# Side-chain substitutions in a minibinder against an ABM domain-containing protein

The target is an ABM domain-containing protein from Sphingomonadaceae, and the sequence shown may be one domain of it.

Target sequence: MSSAVQLFIELDLIEEKEAEFEAAFREVVDLAEKNQVRLSYDFYRDPSAPTKIYAIEKHEDADSLARHFQVAMPALQKAWACARPVRTLILGDLPGHLKTMMEQNGCIVVPTWLE

Starting minibinder, 64 residues: EEYKRFSEEERKYLLEAIEEVLARGYSFNTEEIRALYRKIKNGEGLTKSEVMIVLQIALAVEFD

Structure prediction before any mutation:
């Protein structure tokens, strides 16, 4: 089995767009189910700072990660209209050119160490 | 608000990735994707949210 790839995402919800963000995420889930893609997204926030959202995405391998984006992009486009990324941590192994691309654009890429 | 302008090398890579997405006919919002393509091609700045979409496109095509 290939190495898992996981994402930790910190984002700020745009004011008054929480309901739209939630609807977009429900659409992500629906698209994943229709296309038989297993989805593991967990969302967290502190009630005292309700627009600051943390998300964890878990993917079995890089192919699963790519298929998730291929299937869910229409809903992800809607979700990013409701939020601003703050920090993205990508945990796993990416080809060097893609790792460099991500690192030049606000992501931290940390390779697999212990499985 | 800070905007990202891609380097020439980044633009070449990302434009090719977007061209592949459009050619393969994934169920993307093609109007929005074509707008991002035009912005990148013209050296225009992208918001952080727009950058995330483009990076996710790059991930979508890399392992296909």
């Amino acid at each position: 089995m290939s190495s898992a790839v996981q994402l930790f995402i910190e984002l700020d919800l745009i004011e008054e767009k929480e309901a739209e963000f939630e609807a977009a995420f429900r659409e992500v889930v629906d698209l994943a189910e229709k296309n038989q893609v297993r989805l593991s997204y967990d969302f967290y926030r502190d009630p005292s700072a309700p627009t600051k959202i943390y998300a964890i995405e878990k993917h079995e391998d890089a192919d699963s990660l790519a298929r998730h984006f291929q299937v869910a992009m229409p809903a992800l486009q809607k979700a990013w209209a409701c939020a601003r990324p703050v920090r993205t941590l990508i945990l796993g192994d990416l080809p060097g050119h893609l790792k460099t691309m991500m690192e030049q654009n606000g992501c931290i890429v940390v390779p697999t160490w212990l499985e | 608000e800070e905007y990202k302008r891609f380097s020439e090398e980044e633009r070449k890579y990302l434009l090719e990735a977007i061209e592949e997405v459009l050619a393969r006919g994934y169920s993307f919002n093609t109007e929005e994707i074509r707008a991002l393509y035009r912005k990148i091609k013209n050296g225009e700045g992208l918001t952080k949210s727009e950058v995330m979409i483009v990076l996710q496109i790059a991930l979508a095509v890399e392992f296909d």

The site is largely helical. Target Phe69, Met73, Trp80, Leu98, Met101 and Met102 offer hydrophobic surface, while Gln70, Gln77, His97 and Asn105 offer hydrogen bonds. The binder lays helix 3 across this site, with further contacts from helices 1 and 2 and its loops.

All structures and outcomes here are computed predictions, not measurements. Each round substitutes binder residues in the best design so far.

## Round 1: p.Lys48Ala

On a quick pass, p.Lys48Ala seems neutral for predicted binding. Binder Lys48, in helix 3, rests against target Pro85, and alanine keeps that contact. Binder Phe28 also picks up target Pro74. The long, charged side chain appears unnecessary for meeting the proline ring. The starting design stays.

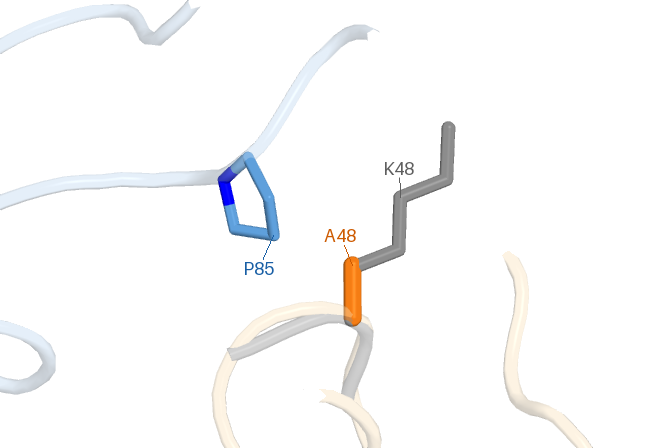
Binder p.Lys48Ala beside target Pro85, with the old side chain gray, the new one orange and the target blue. Throughout, dashed lines are the polar contacts of just the one model drawn; the description keeps to bonds found in a majority of the models.

## Round 2: p.Asn29Asp

Grafting p.Asn29Asp onto the best design so far leaves its predicted grip unchanged. Binder Asn29, in the loop between helices 1 and 2, makes a backbone hydrogen bond to target Gln77. The similarly sized aspartate does too, plausibly because a backbone bond does not need the side-chain amide. The substitution is not kept.

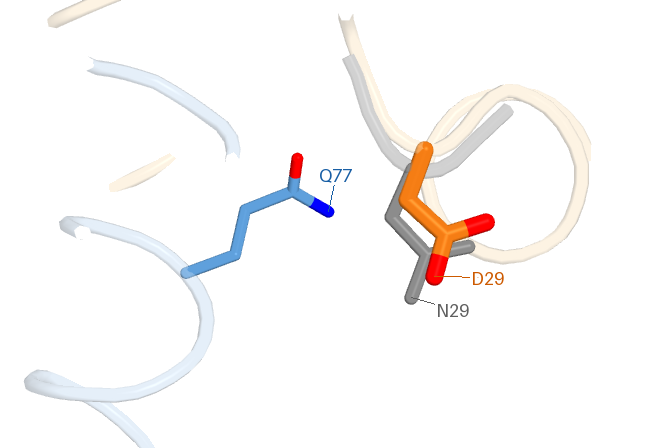
Binder p.Asn29Asp beside target Gln77.

## Round 3: p.Leu59Phe

Following p.Leu59Phe, the complex is predicted to be more stable. Binder Leu59, in helix 3, touches target Phe69, Leu98 and Met102. Phenylalanine keeps these and also reaches target Ala62, Leu65, Ala66 and Leu94. Elsewhere, binder Tyr26 gains a hydrogen bond to target Gln70, and binder Phe63 gains a backbone one to the same residue.

The larger aromatic side chain probably fills a hydrophobic pocket that leucine only partly occupies, shielding more nonpolar surface from water. This variant becomes the best design so far.

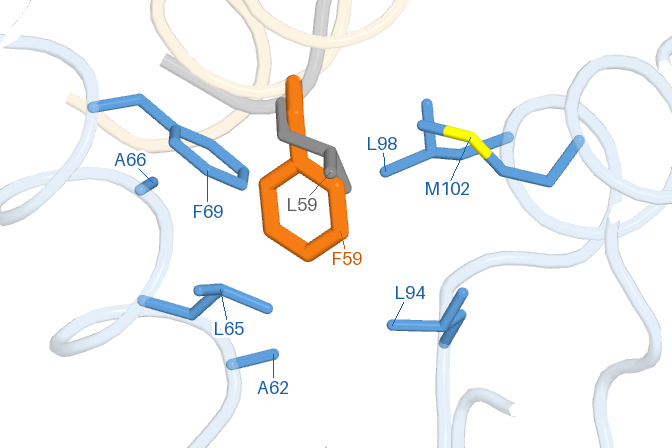
Binder p.Leu59Phe among target Ala62, Leu65, Ala66, Phe69, Leu94, Leu98 and Met102.

## Round 4: p.Ile57Leu + p.Ala60Gly

According to the model, p.Ile57Leu + p.Ala60Gly likely diminishes binding greatly. Both positions lie in helix 3. Binder Ile57 only grazes target Met73, whereas leucine settles against it. Binder Gly60 keeps the backbone hydrogen bond to target Gln70 but loses alanine's packing against target Phe69 and Gln70. The hydrogen bonds gained in round 3 vanish, and binder Ile33 leaves target Gln77.

Glycine removes a methyl group and tends to destabilize helices, which makes it a plausible cause, but neither substitution is tested alone. Both are dropped.

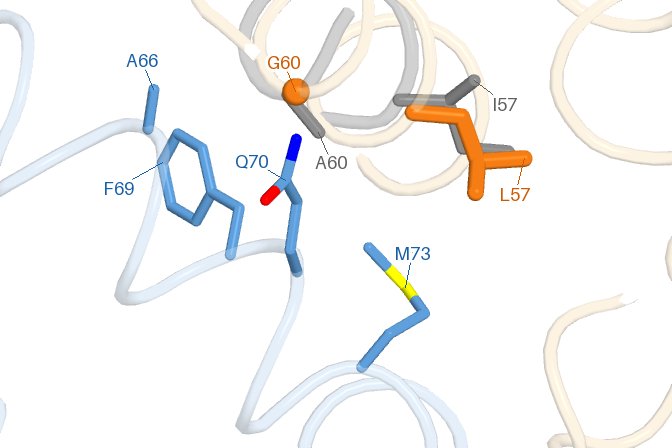
Binder p.Ile57Leu + p.Ala60Gly with target Ala66, Phe69, Gln70 and Met73.

## Round 5: p.Ile57Val

With the best design so far as the baseline, p.Ile57Val keeps predicted affinity about level. Though smaller, valine makes fuller contact with target Met73 than isoleucine does. Binder Tyr26 and Phe63 again lose their hydrogen bonds to target Gln70, suggesting that those losses alone do not explain round 4. Ile57 stays.

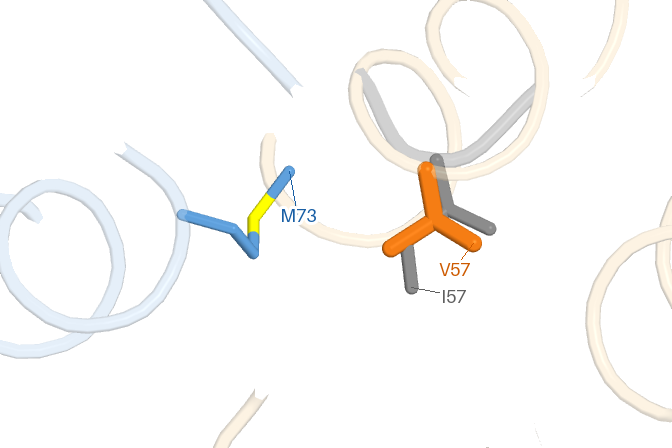
Binder p.Ile57Val beside target Met73.

## Round 6: p.Ser49Asp

Comparing p.Ser49Asp with the best design so far gives a large predicted advantage to the existing design. Binder Ser49, in helix 3, nestles against target Trp80 and hydrogen-bonds to the target backbone at Ala83. Aspartate only brushes target Trp80 and Pro85. Hydrogen bonds from binder Gln56 to target Trp80 and from binder Tyr26 to target Gln70 also go.

Serine's hydroxyl can donate a hydrogen bond to a backbone carbonyl. A carboxylate cannot, and is costly to bury, which may explain the drop. Ser49 stays.

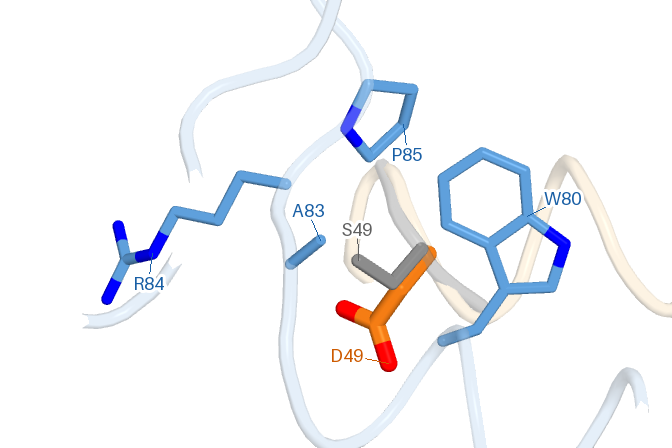
Binder p.Ser49Asp with target Trp80, Ala83, Arg84 and Pro85.

## Round 7: p.Lys4Asn + p.Asn29Ser

At a glance, p.Lys4Asn + p.Asn29Ser seems to hurt predicted binding badly. Binder Lys4, in the N-terminal loop, hydrogen-bonds to target Asn105, while the shorter asparagine finds no lasting partner. Binder Ser29 loses the backbone bond to target Gln77 and scarcely meets it. Binder Phe6 gains contact with target Asn105, but binder Tyr26 loses its bond to target Gln70.

Separate polar attachments fail together, so the cost cannot be assigned to either substitution. Neither is kept.

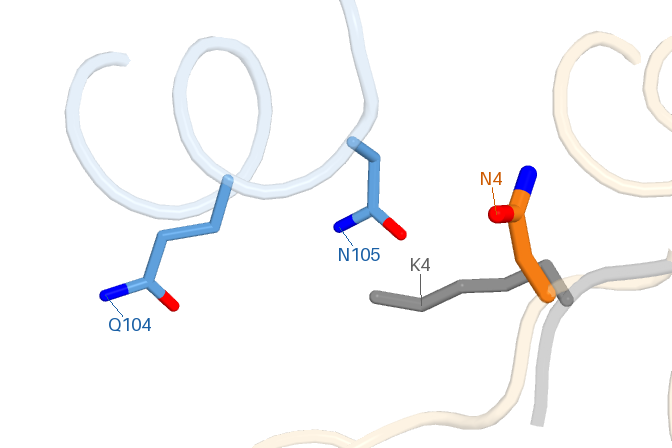
Binder p.Lys4Asn with target Gln104 and Asn105.

## Round 8: p.Ile57Arg

Grafting p.Ile57Arg onto the best design so far sharply loosens its predicted grip. Binder Ile57 lies just within reach of target Met73. The arginine variant cannot be placed reliably on the target, so it offers no contacts to interpret. Since valine is tolerated, a long, charged side chain may simply suit this nonpolar spot poorly. The variant is discarded.

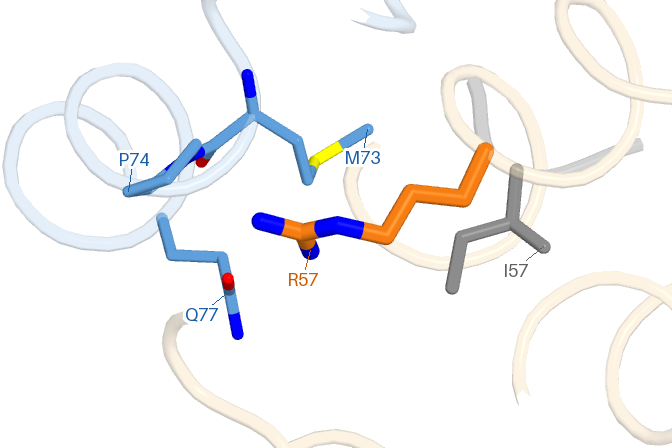
Binder p.Ile57Arg, laid onto the earlier design's pose, with target Met73, Pro74 and Gln77.

## Round 9: p.Arg5Lys + p.Phe28Ala

Following p.Arg5Lys + p.Phe28Ala, the modelled complex is more stable. At binder loop position 5, neither residue holds a lasting target contact. Binder Phe28, also in a loop, lies against target Gln70 and Met73, and alanine retains only Met73. However, binder Val21 and Ile57 now close in on that methionine.

Removing a bulky ring may let its neighbours approach, although the two substitutions are never separated. Both enter the best design so far.

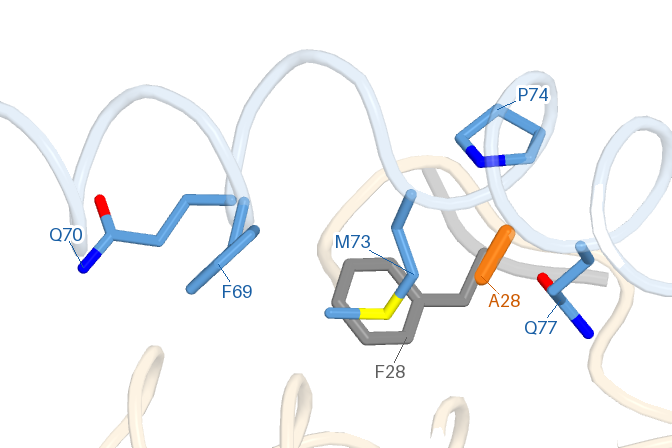
Binder p.Phe28Ala with target Phe69, Gln70, Met73, Pro74 and Gln77.

## Round 10: p.Asn29Lys

From what the model says, p.Asn29Lys likely has little effect on binding. Lysine preserves asparagine's backbone bond to target Gln77 and adds packing along target Pro74, Gln77 and Lys78. Binder Ser27 also meets target Pro74, while binder Lys4 loses a hydrogen bond to the backbone of target Gln104. Extra contact evidently need not bring a net gain. Asn29 stays.

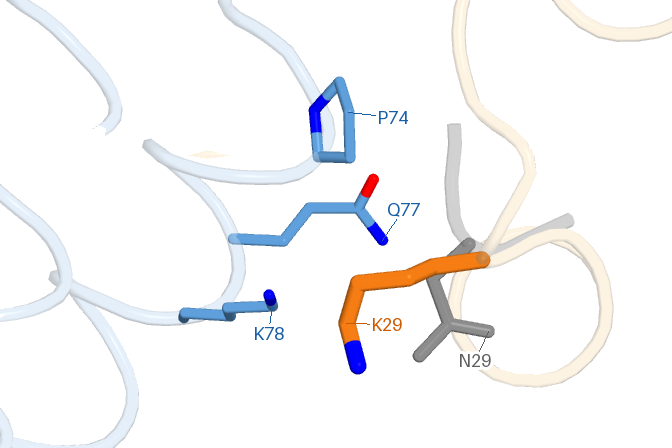
Binder p.Asn29Lys with target Pro74, Gln77 and Lys78.

## Round 11: p.Ser27Pro

Relative to the best design so far, p.Ser27Pro raises predicted affinity. Binder Ser27, in the loop after helix 1, only skims target Met73 and Pro74. Proline sits against target Val71 and Pro74, and binder Glu32 gains packing with target Gln77.

Proline's nonpolar ring suits its new neighbours, and its restricted backbone may also hold the loop in a shape that fits the target. The substitution is carried forward.

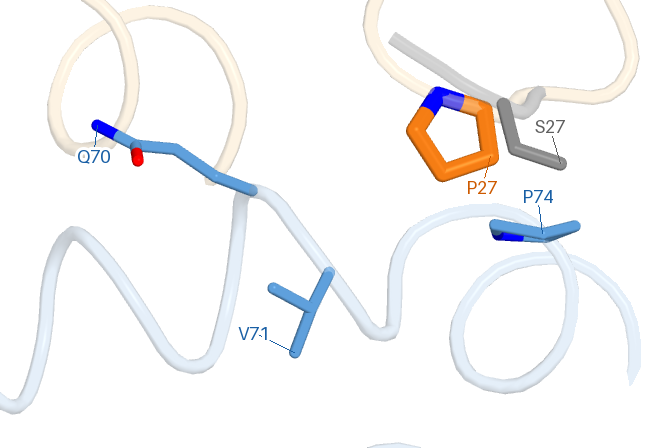
Binder p.Ser27Pro with target Gln70, Val71 and Pro74.

## Round 12: p.Lys48Ala

For predicted binding, p.Lys48Ala versus the best design so far is a tie. As in round 1, lysine and alanine both touch target Pro85, so the tolerance persists despite the substitutions adopted since. Lys48 stays.

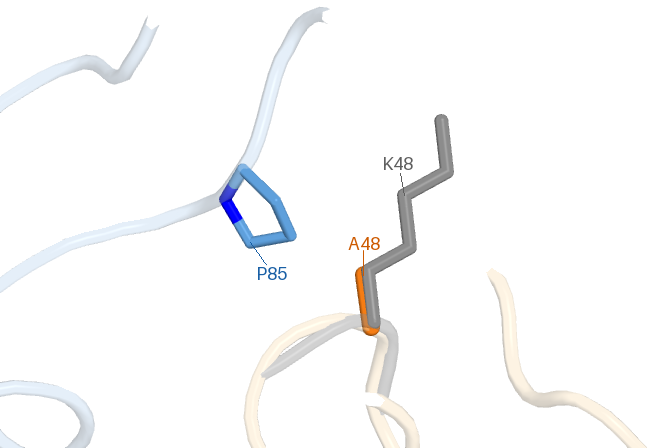
Binder p.Lys48Ala beside target Pro85.

## Round 13: p.Asn29Asp + p.Val51Ile

On a quick pass, p.Asn29Asp + p.Val51Ile seems neutral for computed binding. Binder Asp29 keeps the backbone bond to target Gln77, and binder Ile51, in helix 3, meets target Asn105 as valine does. Binder Glu32 and Leu55 lose packing with target Gln77 and Met101 respectively, and binder Gln56 loses its bond to target Trp80. The contacts do not explain why these losses cost so little. The pair is not kept.

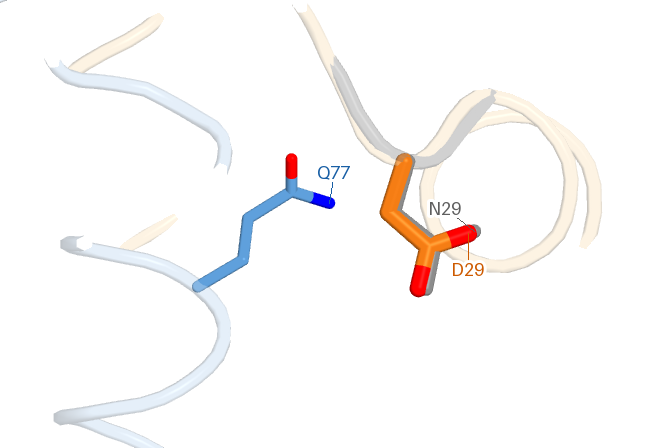
Binder p.Asn29Asp beside target Gln77.

## Round 14: p.Glu10Arg

Adding p.Glu10Arg to the best design so far greatly weakens its predicted grip. Binder Glu10, in helix 1, lies against target Met101 and hydrogen-bonds to target Asn105. Arginine trades both for contact with target Gln104. Binder Lys4 also loses its bond to target Asn105, and binder Tyr13 leaves target His97.

A longer side chain of opposite charge may disturb the whole polar arrangement here, perhaps by repelling binder Lys4. Glu10 stays.

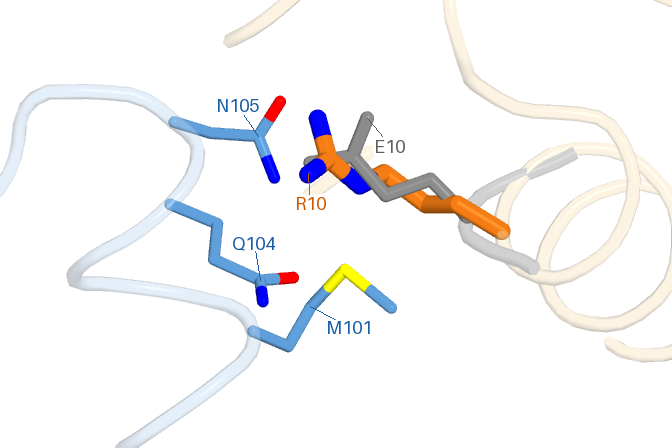
Binder p.Glu10Arg with target Met101, Gln104 and Asn105.

## Round 15: p.Ala28Val

Following p.Ala28Val, the complex is predicted to be about equally stable. Both side chains touch target Met73, and no other contact changes. The binder loop seems to have room for a small branched residue without profiting from it. Ala28 stays.

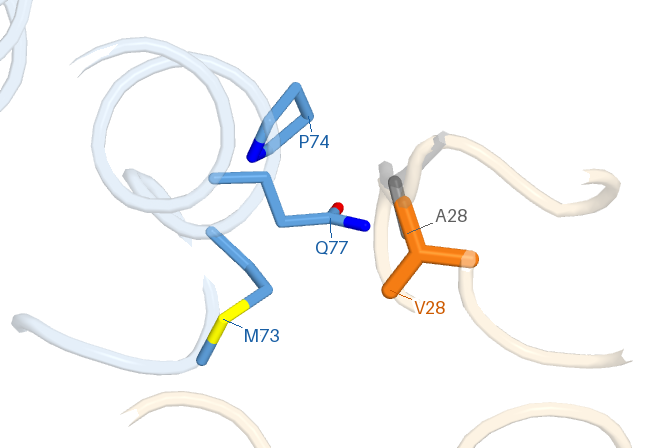
Binder p.Ala28Val with target Met73, Pro74 and Gln77.

## Round 16: p.Glu10Met + p.Glu62Asp

The model suggests that p.Glu10Met + p.Glu62Asp has little effect on binding. Binder Met10 loses the hydrogen bond to target Asn105, but keeps target Met101 and adds Gln104. In helix 3, the shorter Asp62 retains glutamate's contacts with target His97 and Leu98, including the His97 hydrogen bond, but no longer reaches target Pro95.

Binder Ala58 and Phe63 gain contact with target Met101 and Leu98 respectively, while binder Tyr13, Pro27 and Val51 part from target His97, Val71 and Asn105. Gains and losses may balance. In this pairing at least, the hydrogen bond from position 10 appears dispensable. Neither substitution is kept.

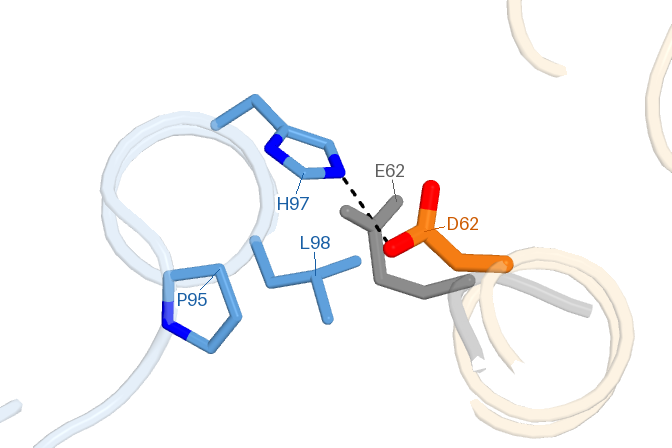
Binder p.Glu62Asp with target Pro95, His97 and Leu98.

## Round 17: p.Ser49Gly + p.Glu62Asp

Against the best design so far, p.Ser49Gly + p.Glu62Asp lowers predicted affinity. Binder Gly49 loses serine's hydrogen bond to the backbone of target Ala83 and makes only faint contact with target Trp80 and Pro85. Binder Gln56 loses its bond to target Trp80, and binder Asp62 again gives up target Pro95.

Round 6 points to the missing serine hydroxyl as a likely cause, but p.Glu62Asp is never tested alone and may contribute. The pair is dropped.

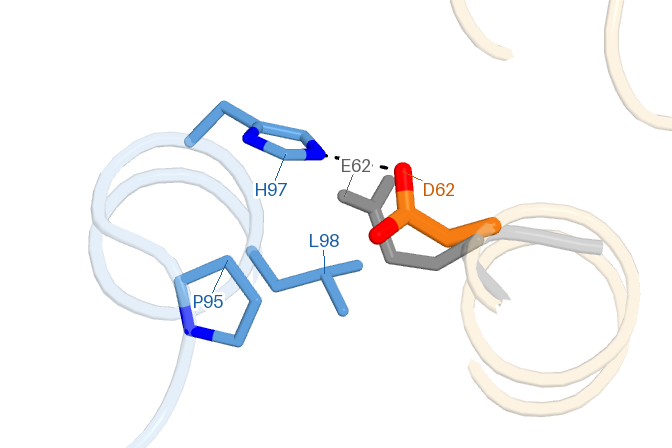
Binder p.Glu62Asp beside target Pro95, His97 and Leu98.

## The final design: p.Arg5Lys + p.Ser27Pro + p.Phe28Ala + p.Leu59Phe

The overall best is the design from round 11. It is predicted to bind far better than the start, and its interface is modelled with confidence.

Final sequence: EEYKKFSEEERKYLLEAIEEVLARGYPANTEEIRALYRKIKNGEGLTKSEVMIVLQIAFAVEFD

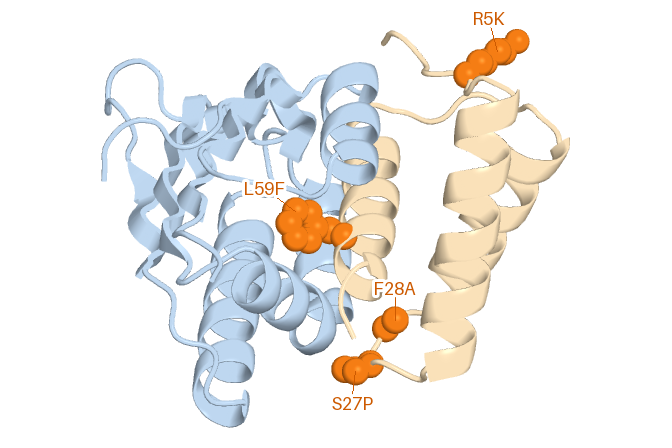
The final complex, with the target pale blue, the binder pale orange and the side chains that differ from the start as orange spheres.

## What this target wants from a binder

The predictions favor an interface built on binder helix 3. Position 59 does better with phenylalanine than leucine in the hydrophobic pocket around target Phe69 and Leu98. Position 49 favors serine, a small hydrogen-bond donor beside target Trp80. Position 57 accepts isoleucine or valine, and alanine is the safer choice at 60.

In the binder loop facing target Met73 and Pro74, they favor proline at 27 and probably a small nonpolar residue at 28, although alanine's gain comes jointly with Lys5. Position 29 accepts asparagine, aspartate or lysine, all of which keep the backbone bond to target Gln77. Near target Met101 and Asn105, binder Lys4 and Glu10 appear worth retaining, whereas position 48, by target Pro85, tolerates alanine.

The predictions disfavor aspartate at binder position 49 and arginine at 10 or 57. On the less certain evidence of paired substitutions, they also argue against glycine at 49 or 60, and against combining Asn4 with Ser29.